# Side-chain replacements in a minibinder for the HSE1 VHS domain

The target is the VHS domain of the class E vacuolar protein-sorting machinery protein HSE1 from Candida glabrata.

Target sequence: ATDGKLRSDNWQYIIGVCDLVKEDPEDASQIVMEMIEKRLGQNDANVMLRSLALVVALAENCGSRLKQQVSSKHFTGILAQLLESGDVHMTVKKEIAKVVKQLSDSFKSDPSLKTMGDLNTRIRRKWPGLL

Starting binder sequence: SQEAKRRRGEANLRRVMEKGERRFAAAKKEARESDLSPDVKRRKLLGAYISTPLAVMDAKEEMAAELAQ

All structures and effects on binding described here are computed predictions, not laboratory measurements.

## E61D

The E61D mutant is about level with the starting design by the score. In the binder's second helix, E61 only grazes target R50, whereas the shorter aspartate forms salt bridges with target K5 and R50. These charge pairs bring no evident advantage, and the starting design stays.

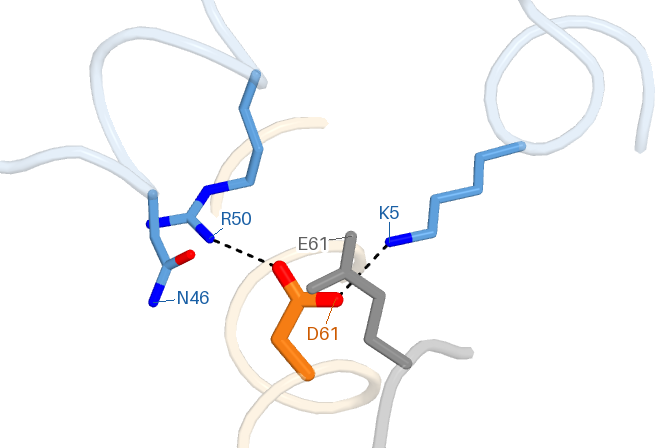
E61D beside target K5, N46 and R50, with the old side chain gray, the new one orange and target residues blue. These views use one predicted model apiece and draw its polar contacts as dashes; the discussion ignores those that don't recur across predictions.

## K60L in the starting design

With K60L, the design is expected to be a weaker binder, and the replacement is dropped. The lysine pairs with target D9 and lies against target R7, despite their like charges. The mutant cannot be placed reliably on the target, so there are no new contacts to explain the decline.

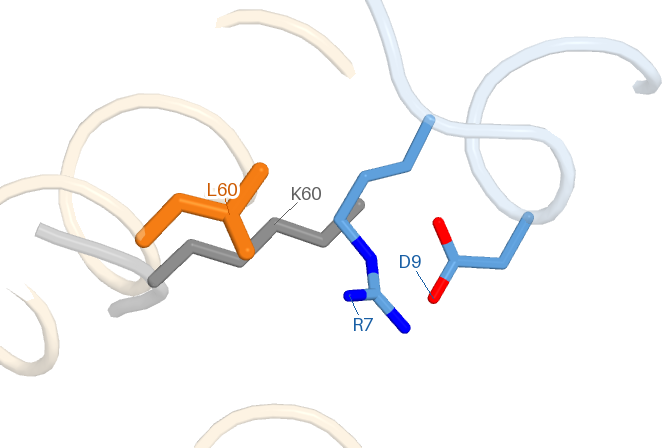
K60L with target R7 and D9.

## D39R and D58K

Together, D39R and D58K give a mutant that is far superior by the score and becomes the best design so far. Binder D39, in the second helix, has no stable partner, while the arginine rests against target D27 and I31 and forms a salt bridge with D27. Further along, D58K gives up a salt bridge to target R50 but stays in contact with it.

Removing a negative charge near the acidic target residues D27 and E34 plausibly helps, although neither replacement is tested alone and the gain belongs to the pair.

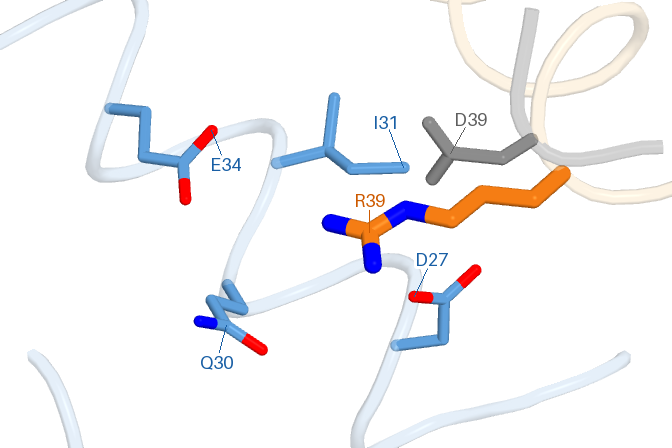
D39R with target D27, Q30, I31 and E34.

## K60L alongside D39R and D58K

Made in the best design so far, K60L leaves the score essentially unchanged and is not kept. The leucine trades the salt bridge with target D9 for packing against target L6, which binder L13 now touches too. That salt bridge appears dispensable here, perhaps because the rest of the interface now holds more securely.

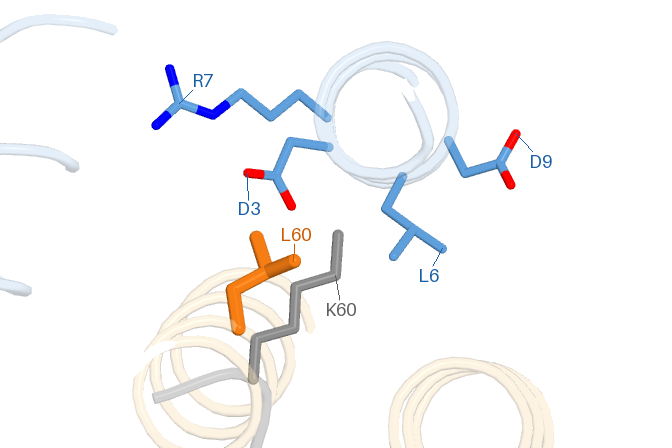
K60L with target D3, L6, R7 and D9.

## P53I

The P53I mutant is expected to be a much stronger binder and takes over as the best design so far. The proline, within the binder's second helix, touches target N10 and Y13. Isoleucine keeps both, reaches target I14 and L54, and adds a backbone hydrogen bond to N10. The binder's first helix also engages target Y13, through packing by M17 and a hydrogen bond from E21.

Two effects probably combine. Proline lacks the amide hydrogen that a regular helix needs, and isoleucine both restores it and extends into a hydrophobic patch that the proline ring does not reach.

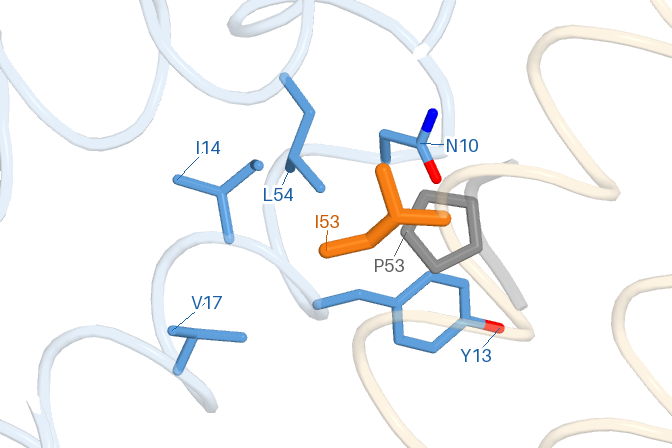
P53I among target N10, Y13, I14, V17 and L54.

## L46F and Y49S

Combining L46F with Y49S makes no appreciable difference to predicted binding. Phenylalanine keeps the leucine's hydrophobic partners and adds target V21. Serine, however, only brushes target V17, where the tyrosine covers target Y13, G16, V17 and L20. A gain may offset a loss, or both may matter little. Neither replacement is carried forward.

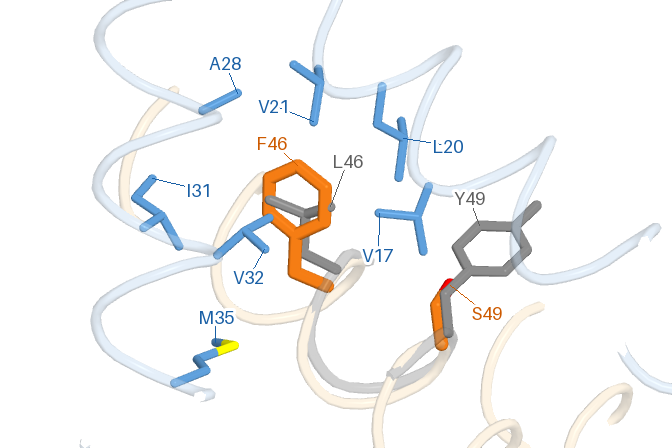
L46F and Y49S with target V17, L20, V21, A28, I31, V32 and M35.

## I50W

I50W is slightly inferior by the score, so the isoleucine stays. It sits against target V32, M35 and L54, and tryptophan extends that footprint to target I36, R39 and L58. Meanwhile binder L54, a helical turn away, loses its packing against target R50 and L54. The bulky indole may win its contacts at its neighbor's expense.

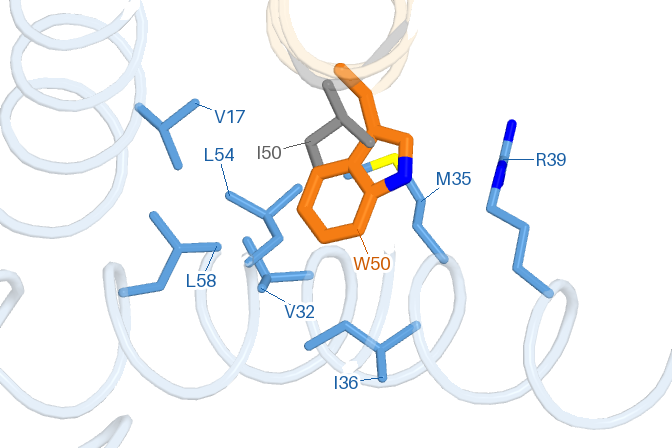
I50W among target V17, V32, M35, I36, R39, L54 and L58.

## M57Y

The M57Y mutant is expected to bind about as well as the best design so far. Like methionine, tyrosine lies against target R50, A53 and L54, and it also reaches target N10. The site seems to accommodate a ring without rewarding it, and methionine is retained.

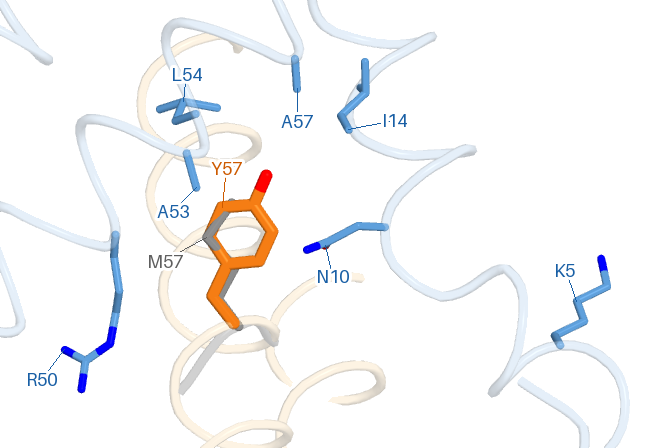
M57Y with nearby target residues, including N10, R50, A53 and L54.

## R42L

By the score, R42L is neither superior nor inferior, and it is set aside. The arginine forms salt bridges with target D24 and D27 and leans on target A28 and I31. Leucine loses the charge pairing but touches all of these, plus target L20. Nonpolar packing may make up for the salt bridges, which often contribute little when exposed to water.

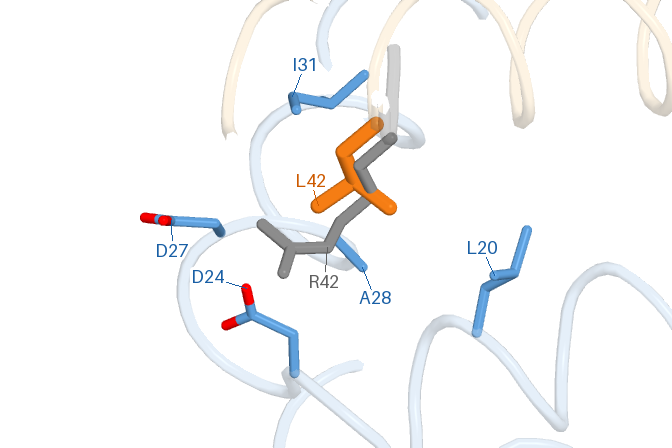
R42L with target L20, D24, D27, A28 and I31.

## K58E

Reversing a charge with K58E leaves predicted binding much as it is. Lysine and glutamate both rest against target R50, and the glutamate forms no salt bridge with it. Charge therefore seems to matter little at binder position 58, which remains lysine.

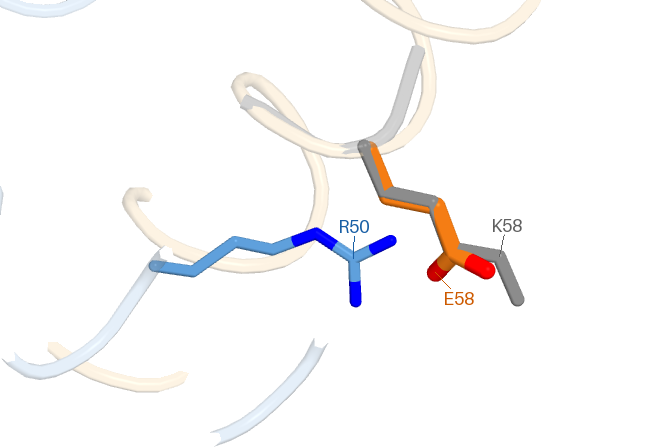
K58E beside target R50.

## R39M

The R39M mutant ties, roughly, with the best design so far and is not adopted. Methionine preserves the arginine's packing against target D27 and I31 but cannot form its salt bridges with target D27 and E34. If this position contributes to the earlier paired gain, the likelier reason is the added packing or the removal of aspartate, since the positive charge is expendable.

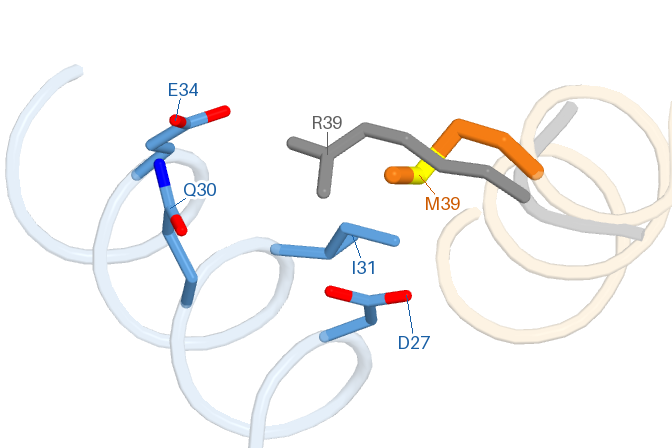
Binder R39M with target D27, Q30, I31 and E34.

## E61D alongside D39R, P53I and D58K

In this background, E61D is again about even by the score. Binder E61 now has its own salt bridge to target R50, and aspartate keeps that pairing while losing the packing against it. Either acid appears adequate, and glutamate stays.

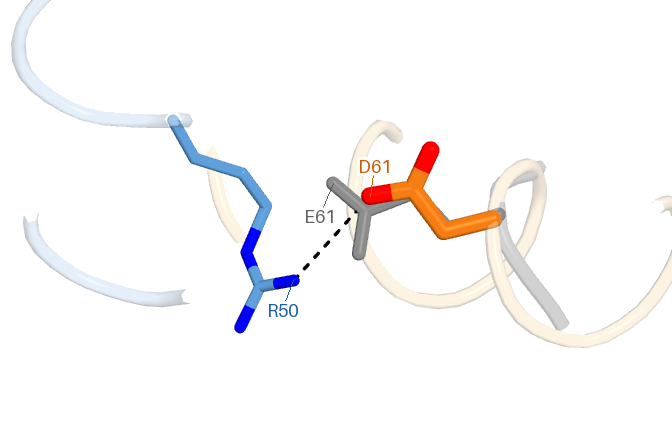
E61D beside target R50.

## L45F and L46M

The mutant carrying L45F and L46M is expected to be no stronger or weaker a binder. Binder position 45 still touches target L20, and methionine at 46 meets the same target residues as leucine: V17, L20, A28, I31, V32 and M35. Binder M17, E21 and F24 lose contact with target Y13, at no apparent net cost. The patch around target L20 seems to accept different hydrophobic shapes, and both leucines are retained.

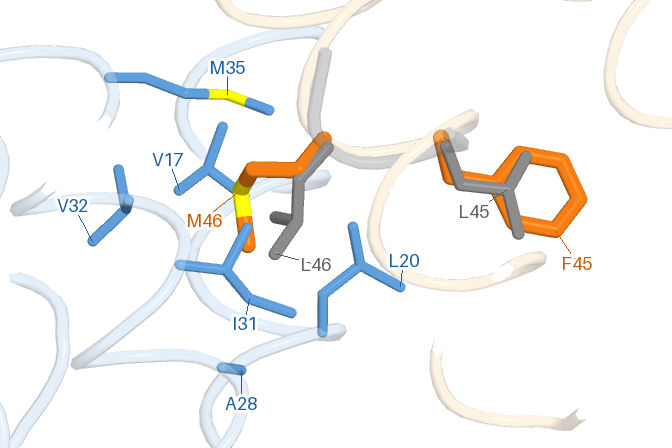
L45F and L46M with target V17, L20, A28, I31, V32 and M35.

## R43H

R43H hardly moves the score and is not kept. The arginine lies against target I31 and pairs with target E34, while histidine keeps I31, gives up the salt bridge and picks up target M35. Once more, a charge pair along this acidic stretch looks replaceable.

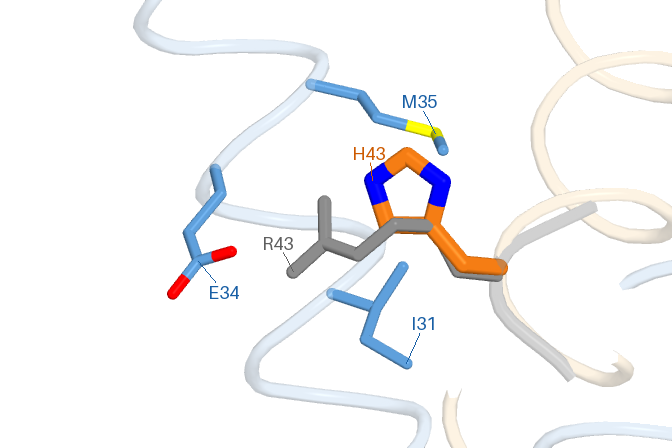
R43H with target I31, E34 and M35.

## E21W and I53L

E21W with I53L is expected to give a weaker binder, and the pair is discarded. In the first helix, tryptophan retains the glutamate's hydrogen bond to target Y13 and adds packing against target Q12 and Y13. Leucine touches the same target residues as isoleucine but lacks the backbone hydrogen bond to target N10. Binder M17 and F24 also come away from target Y13.

The differently branched leucine may seat less well, or the indole may displace its neighbors, but this mutant cannot separate the two.

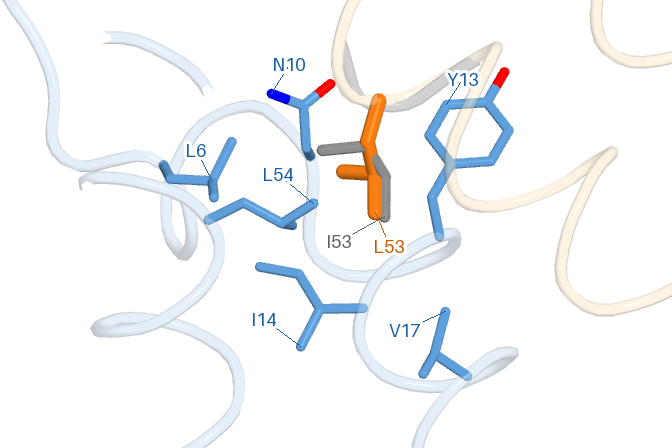
I53L among target L6, N10, Y13, I14, V17 and L54.

## F24I

The F24I mutant is superior by the score and becomes the best design so far. Both side chains reach from the first helix to target Y13, and binder E21 now packs against that tyrosine as well as hydrogen bonding to it. The smaller isoleucine may let the helix settle more closely around the ring, though so modest a change in contacts explains the gain only in part.

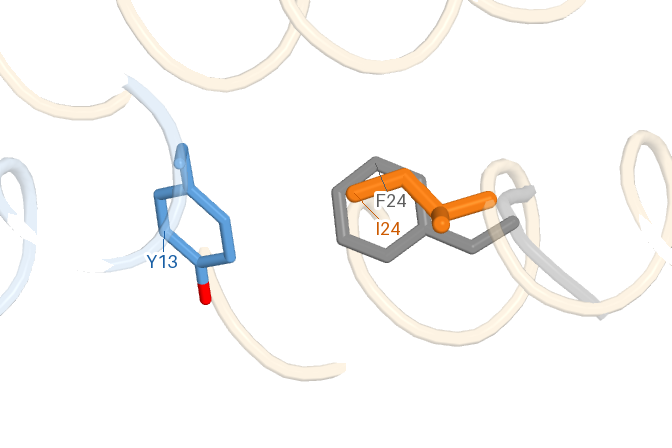
F24I beside target Y13.

## R39H

Predicted binding holds steady with R39H. Histidine keeps the packing against target D27 and I31, with a hydrogen bond to D27 in place of the arginine's salt bridges. As with methionine, a full positive charge seems unnecessary, but nothing is gained and arginine remains.

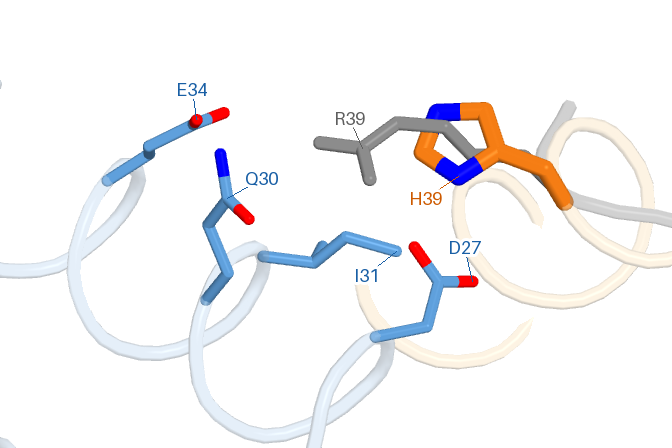
Binder R39H with target D27, Q30, I31 and E34.

## E21F

E21F is on a par with the best design so far by the score. The glutamate's packing and hydrogen bond with target Y13 disappear, and phenylalanine finds no lasting contact. Binder M17 gains a backbone hydrogen bond to Y13, which may compensate. The glutamate stays, although its contacts do not look essential.

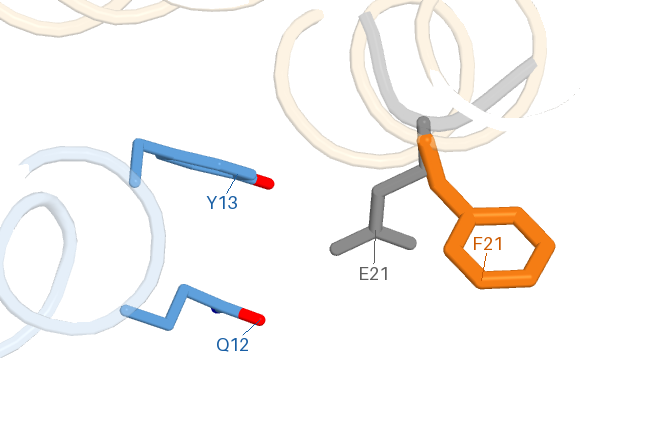
E21F with target Q12 and Y13.

## R42K

The R42K mutant is expected to be a comparable binder and is not carried forward. Lysine keeps the salt bridge to target D24 and the packing against target A28 and I31, but loses target D27. Binder R39 also loses its packing against D27 and I31, which suggests that this end of the interface tolerates some loosening.

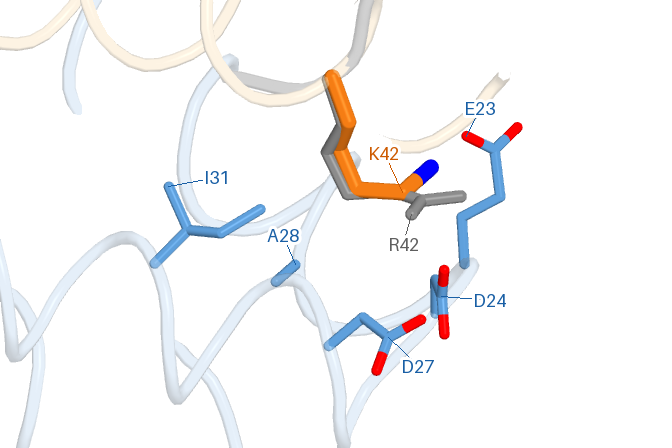
R42K with target E23, D24, D27, A28 and I31.

## The final design and what the target favors

The best design overall carries F24I, D39R, P53I and D58K. It has a confidently predicted interface and is expected to be a much stronger binder than the starting design.

Final binder sequence: SQEAKRRRGEANLRRVMEKGERRIAAAKKEARESDLSPRVKRRKLLGAYISTILAVMKAKEEMAAELAQ

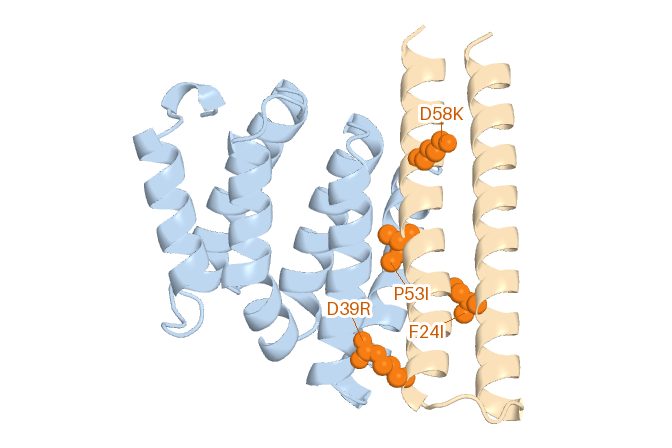
The final complex, with the target pale blue, the binder pale orange and side chains that differ from the start as orange spheres.

The predictions favor a continuous hydrophobic face on the binder's second helix. Binder L45, L46, Y49 and I50 cover the surface around target V17, L20, V32 and M35, while binder L54 and M57 extend toward target R50. The clearest preference is for isoleucine over proline at binder position 53, against target N10, Y13, I14 and L54. From the first helix, binder M17, E21 and I24 gather around target Y13, with isoleucine preferred to phenylalanine at 24.

The polar ends are more permissive in the models. Binder position 39 does about equally well with arginine, methionine or histidine, and aspartate is probably best avoided so near target D27. Individual salt bridges from binder positions 42 and 43 can be exchanged for packing, 58 accepts either charge, and 61 takes either acid. Leucine at 60 is costly in the starting design but tolerated after D39R and D58K.

The predictions disfavor proline at binder position 53, the combination of E21W and I53L and, mildly, tryptophan at 50. On the hydrophobic face, they favor side chains that fit without crowding their neighbors, and extra contacts alone do not reliably improve a design.